# Side-chain substitutions in an antibody Fv designed against a YhcG N-terminal domain protein

The target was a YhcG N-terminal domain-containing protein from Enterobacterales, possibly just one domain of it. The site covered a loop, its flanking helices, and the strands and loops near the C-terminus.

Target sequence: MLSNSIRPQYTIYYLGAKLIQCIREQASSTLDSIDLFDKFRKKTTSKITFVQYMYTLNWLYLLDLIELNENGDIVICF

Starting Fv: VH: QVQLVQSGAEVKKPGASVKVSCKAFGYTTLKLAIHWVRQAPGQGLEWVGWIKPRFGFTNYAQKFQGRVTMTRDTSISTAYMELSRLRSDDTAVYYCAREKENVKGWAIWGQGTMVTVSS VL: DIQMTQSPSSVSASVGDRVTIACRASESVSSNLNWYQQRPGKAPQLLIYAASTRLSGVPSRFSGSGSGTDFTLTINSLQPEDFATYYCQQYYESSSTFGGGTKLEIK

All structures and outcomes here were computed rather than measured, with each change judged from a predicted interface. HC and LC mark the binder's heavy and light chains, each numbered sequentially, and residues without a chain label belong to the target. Each variant was made from the best design so far, called the template.

## 1. HC positions 31 and 52

Changing HC lysine 31 to methionine in CDR-H1 and HC lysine 52 to leucine in CDR-H2 left predicted affinity about level. HC Met31, like the lysine, only grazed the target. HC Leu52 exchanged a hydrogen bond to the Gln26 backbone for packing against Ile76 and Phe78, while HC Arg54 and HC Glu99 gained contacts. These gains may have offset the loss. The template was unchanged.

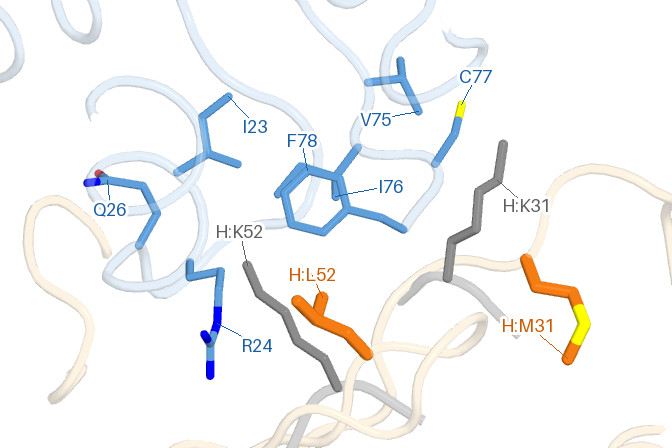
HC lysine 31 to methionine and lysine 52 to leucine near Gln26, Ile76 and Phe78, with old side chains gray, new ones orange and target residues blue. These views use one predicted model apiece and draw its polar contacts as dashes; the text counts only contacts that most of the models share.

## 2. LC position 30

LC serine 30 to asparagine, in CDR-L1, made no appreciable difference to predicted binding and was not kept. The longer amide preserved the hydrogen bond to Asp35 and also reached Asp38. Surface hydrogen bonds compete with water, which may explain the lack of benefit.

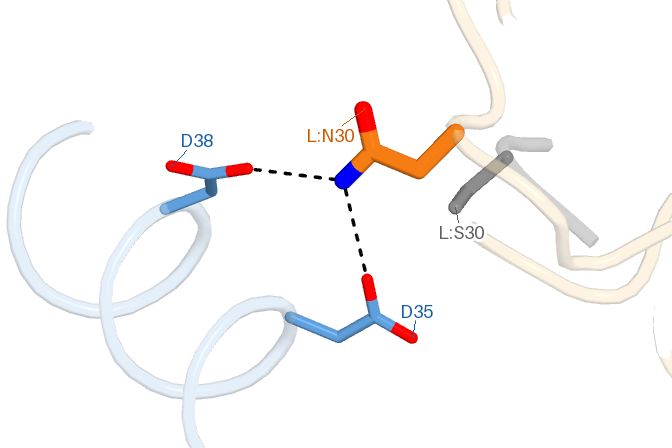
LC serine 30 to asparagine beside Asp35 and Asp38.

## 3. HC position 31 and LC position 91

With HC lysine 31 to leucine and LC tyrosine 91 to aspartate, the variant was predicted to bind better and became the template. HC Leu31 settled against Cys77, which the lysine had only brushed. At LC position 91, in CDR-L3, neither residue made a stable target contact. The new hydrophobic packing may have helped, but the substitutions' effects could not be separated.

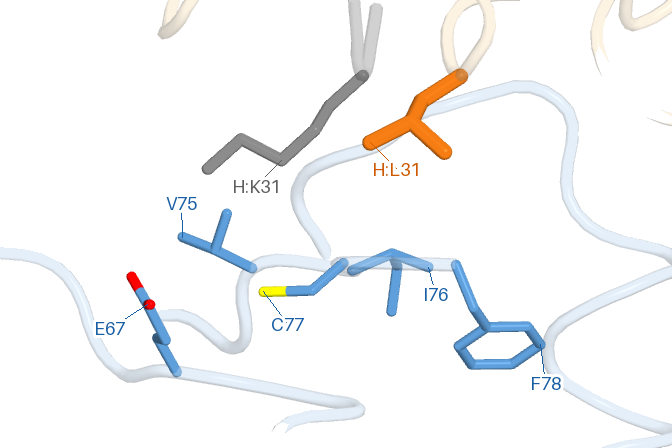
HC lysine 31 to leucine near Glu67, Ile76 and Cys77.

## 4. HC positions 99 and 104

Predicted affinity fell sharply with HC glutamate 99 to histidine and HC lysine 104 to asparagine, both in CDR-H3. In the template, HC Glu99 hydrogen-bonded to and rested against Ser28, while HC Lys104 skimmed Ser28 and Thr30. The variant could not be placed reliably and was dropped. Losing the carboxylate, a good partner for the loop's hydroxyl and amide groups, was one plausible cause.

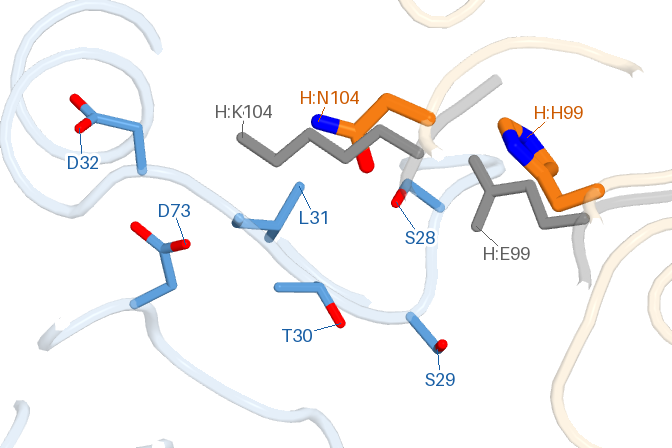
HC glutamate 99 to histidine and lysine 104 to asparagine near Ser28, Thr30 and Asp73.

## 5. HC position 31 and LC position 30

HC leucine 31 to methionine with LC serine 30 to arginine was predicted to bind about as well as the template. The methionine extended its packing from Cys77 to Phe78. The arginine replaced a hydrogen bond to Asp35 with salt bridges to Asp32 and Asp35, and lay against Ile34. The cost of ordering these flexible side chains may have cancelled the gains. Neither was kept.

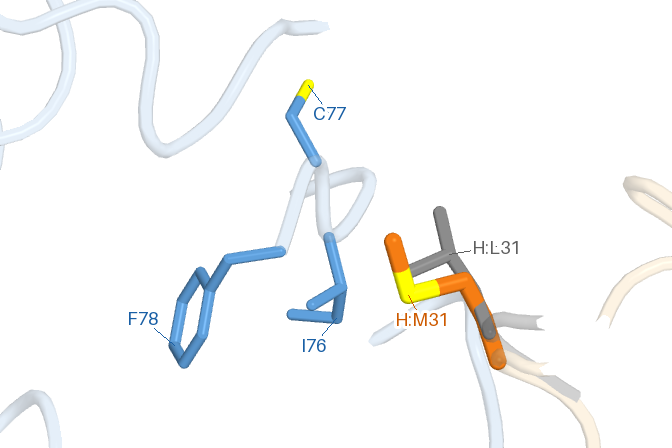
HC leucine 31 to methionine beside Ile76, Cys77 and Phe78.

## 6. LC position 32

LC asparagine 32 to tyrosine, in CDR-L1, was predicted to bind worse, so the asparagine stayed. The tyrosine still hydrogen-bonded to Asp35 and added packing there, but LC Ser30 lost its own bond to that residue. The ring may have crowded this polar spot, outweighing new contacts from HC Lys104 to Asp73 and LC Ser94 to Glu25.

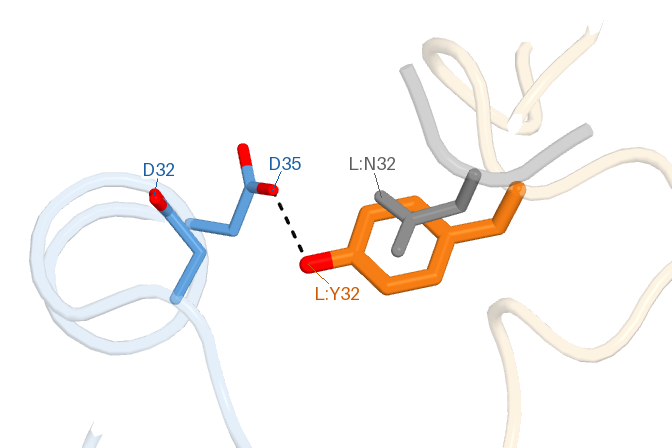
LC asparagine 32 to tyrosine beside the target's Asp32 and Asp35.

## 7. HC position 104 and LC position 92

Combining HC lysine 104 to glycine with LC tyrosine 92 to glutamine brought a large fall in predicted affinity. LC Tyr92 had lain against Asp35 and Lys39, with its backbone bonded to Lys39, whereas HC Lys104 had made only glancing contact. No dependable complex emerged, and the pair was discarded. Lost aromatic packing, a more flexible CDR-H3, or both could have been responsible.

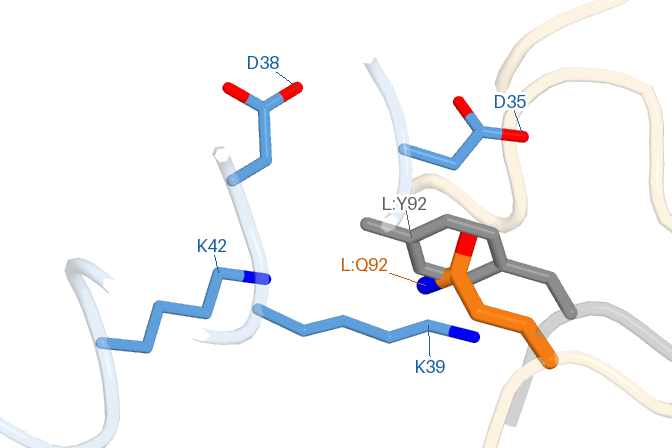
LC tyrosine 92 to glutamine near Asp35 and Lys39.

## 8. HC positions 31 and 99

The variant carrying HC leucine 31 to arginine and HC glutamate 99 to arginine was predicted to bind far worse and was set aside. The old residues had contacted Cys77 and Ser28, respectively, but the new binding mode was uncertain. As in variant 4, suspicion fell on losing HC Glu99, here with a charge reversal, although neither variant isolated that position.

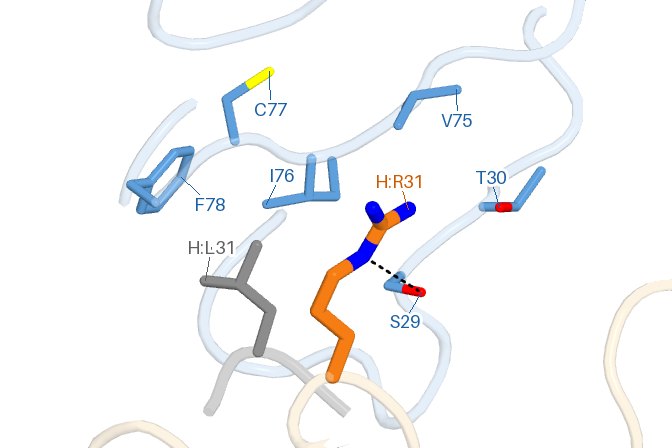
HC leucine 31 to arginine near Ser29, Val75 and Cys77.

## 9. HC positions 31 and 52

HC leucine 31 to tryptophan plus HC lysine 52 to glutamine sent predicted affinity steeply down, and the template stood. The leucine had packed against Cys77 and the lysine had bonded to the Gln26 backbone. No trustworthy structure showed what replaced them. Since variant 1 tolerated losing HC Lys52, tryptophan's bulk was a reasonable suspect, though glutamine might also have fitted poorly.

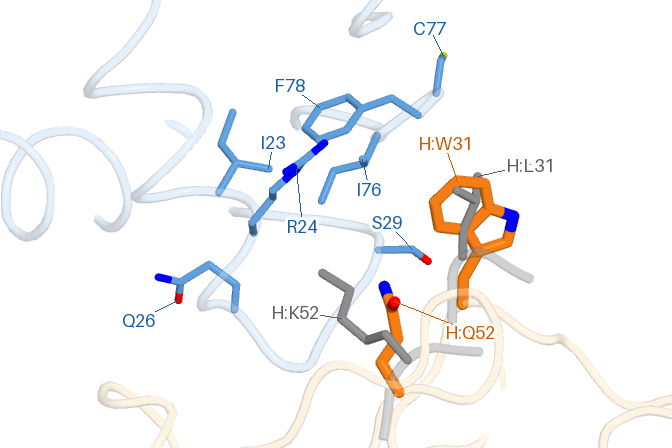
HC leucine 31 to tryptophan and lysine 52 to glutamine near Gln26, Cys77 and Phe78.

## 10. HC position 57 and LC position 94

Predicted binding held steady after HC phenylalanine 57 to threonine in CDR-H2 and LC serine 94 to threonine in CDR-L3. HC Thr57 gave up most of the ring's contact with Arg24, and LC Thr94 lost the serine's bond to the Glu25 backbone. HC Phe55 picked up packing against Arg24, perhaps compensating. Neither substitution was carried forward.

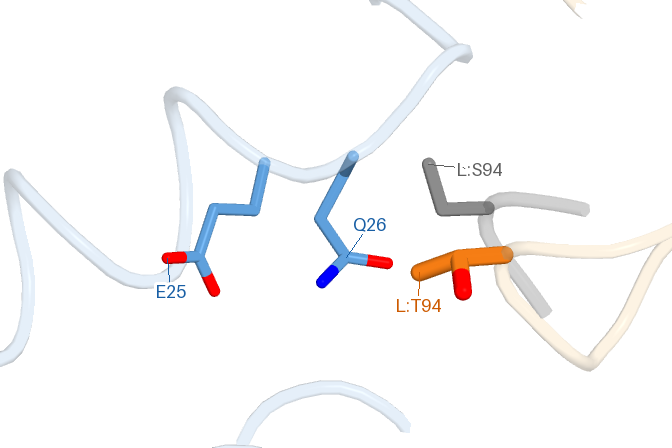
LC serine 94 to threonine beside Glu25 and Gln26.

## 11. HC position 57 and LC position 30

With HC phenylalanine 57 to leucine and LC serine 30 to glutamate, the Fv was predicted to bind much worse and was rejected. The original residues had contacted Arg24 and Asp35, respectively, and the variant had no well-defined placement. Because the phenylalanine had seemed dispensable in variant 10, repulsion between the glutamate and the acidic patch around Asp35 was the likelier explanation.

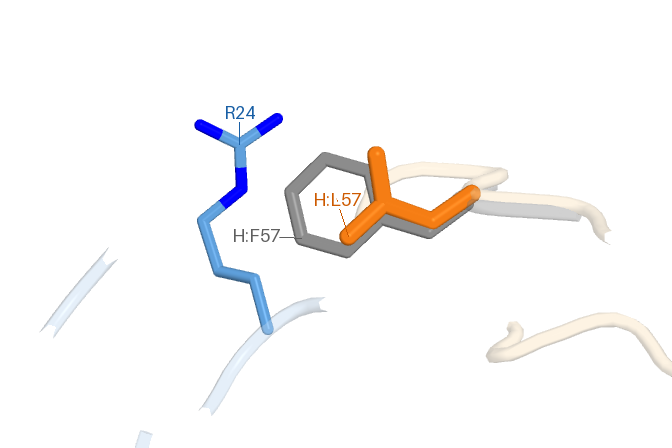
HC phenylalanine 57 to leucine beside Arg24, with the variant overlaid on the template's pose.

## 12. HC positions 31 and 32

Predicted affinity rose with HC leucine 31 to lysine and HC leucine 32 to tyrosine, making this the new template. The restored lysine formed a salt bridge with Glu67 while still packing against Cys77. The larger tyrosine kept the Ser29 contact and reached Val75.

Nearby, the HC Ala33 backbone bonded to Ser29, HC Glu99 shifted from Ser28 to Ser29, and HC Arg54 met Phe78, while LC Ser94 lost its bond to Glu25. HC Lys31 had lacked that salt bridge in the starting design, so its value may have depended on its surroundings.

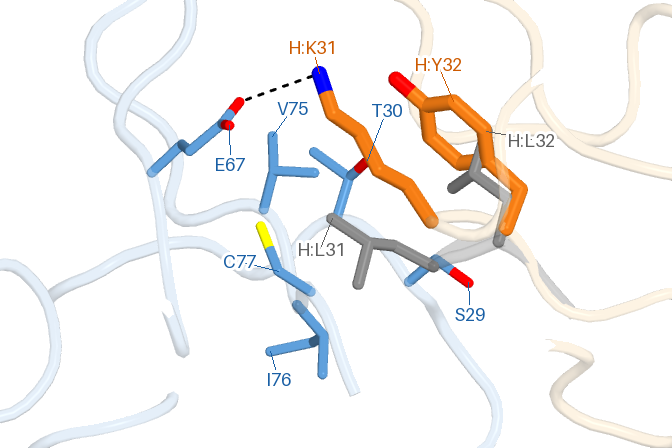
HC leucine 31 to lysine and leucine 32 to tyrosine near Ser29, Glu67, Val75 and Cys77, with the earlier binder overlaid on the variant's pose.

## 13. LC position 96

LC serine 96 to valine, in CDR-L3, was predicted to bind far better and became the template. The serine had made no stable contact, and the valine only brushed Ala27, too little to explain the gain directly. However, HC His35 now bonded to the Ala27 backbone, HC Arg54 bonded to the Asp64 backbone, and HC Lys104 packed against Asp73. A compact hydrophobic side chain may have helped seat the heavy chain.

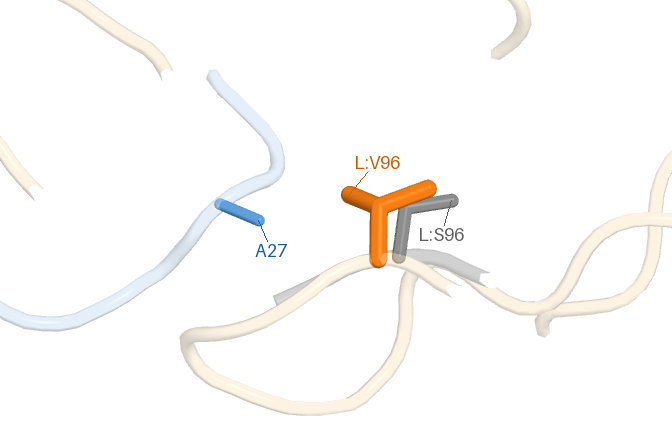
LC serine 96 to valine beside Ala27.

## 14. LC positions 92 and 96

After LC tyrosine 92 to phenylalanine and LC valine 96 to tyrosine, predicted affinity fell a long way, and neither was kept. LC Phe92 preserved the Lys39 contacts and also lay against Asp35. LC Tyr96 pressed on Ala27, while HC His35 lost its bond there and HC Lys31 and HC Tyr32 lost their packing against Val75. Despite new contacts from HC Lys52 and HC Glu99, this suggested that a ring at LC position 96 disturbed the fit.

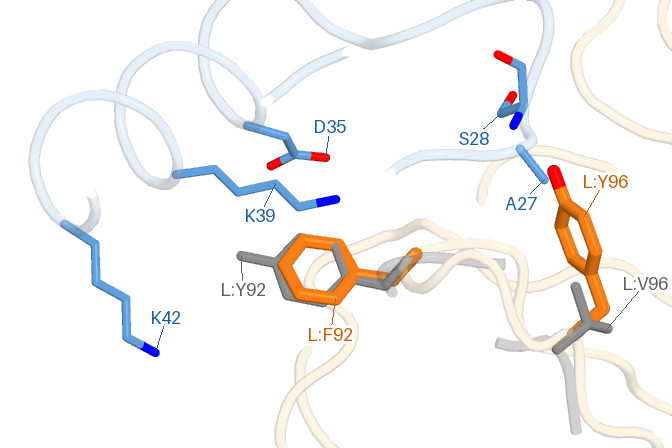
LC tyrosine 92 to phenylalanine and valine 96 to tyrosine near Ala27, Asp35 and Lys39.

## 15. HC positions 57 and 102

HC phenylalanine 57 to methionine with HC asparagine 102 to glutamine was predicted to bind worse, leaving the template in place. The methionine packed against Phe78 instead of Arg24. In CDR-H3, the longer glutamine retained most contacts along Asn69, Glu70 and Asn71 but lost the bond to the Glu70 side chain. HC Lys52 also lost its bond to the Ile23 backbone, and HC Lys104 its packing and salt bridge with Asp73. Either substitution could have caused the decline.

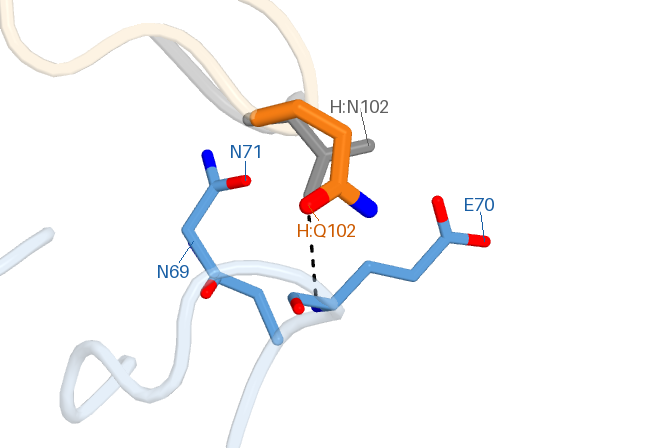
HC asparagine 102 to glutamine beside Asn69, Glu70 and Asn71.

## The best design and what the predictions favored

Variant 13 was the best overall, with a confidently modelled interface and far better predicted binding than the start. Its net substitutions were HC leucine 32 to tyrosine, LC tyrosine 91 to aspartate and LC serine 96 to valine.

Final Fv: VH: QVQLVQSGAEVKKPGASVKVSCKAFGYTTLKYAIHWVRQAPGQGLEWVGWIKPRFGFTNYAQKFQGRVTMTRDTSISTAYMELSRLRSDDTAVYYCAREKENVKGWAIWGQGTMVTVSS VL: DIQMTQSPSSVSASVGDRVTIACRASESVSSNLNWYQQRPGKAPQLLIYAASTRLSGVPSRFSGSGSGTDFTLTINSLQPEDFATYYCQQDYESSVTFGGGTKLEIK

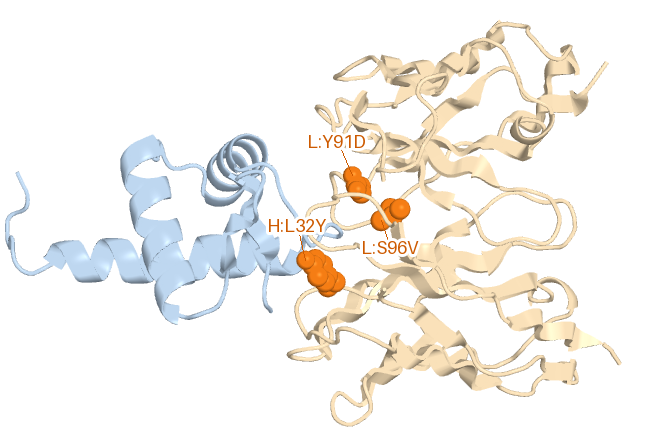
The whole final complex, with the target pale blue, the binder pale orange and side chains that differ from the start as orange spheres.

Around the target loop from Ala27 to Thr30, the predictions favored hydrogen-bonding partners: HC His35, HC Glu99 and LC Asp91, which bonded to Ser28 in the final complex. Beside Ala27, they preferred a compact hydrophobic valine at LC position 96, the only gain traced to a single substitution.

Toward the target's C-terminus, the favored design placed aromatic HC Tyr32 on Val75, HC Phe55 on Phe78, and the short amide of HC Asn102 at Glu70. Basic HC Lys31, HC Arg54 and HC Lys104 paired with Glu67, Asp64 and Asp73, respectively. At the helices, HC Lys52 and HC Phe57 met Arg24, small polar LC Ser30 and LC Asn32 bonded to Asp35, and the ring of LC Tyr92 lay against Lys39.

The predictions disfavored tyrosine at LC position 32. With less certainty, because the substitutions came in pairs, they also argued against replacing HC Glu99, removing the ring at LC position 92, placing an acid at LC position 30, or putting a large aromatic at HC position 31 or LC position 96.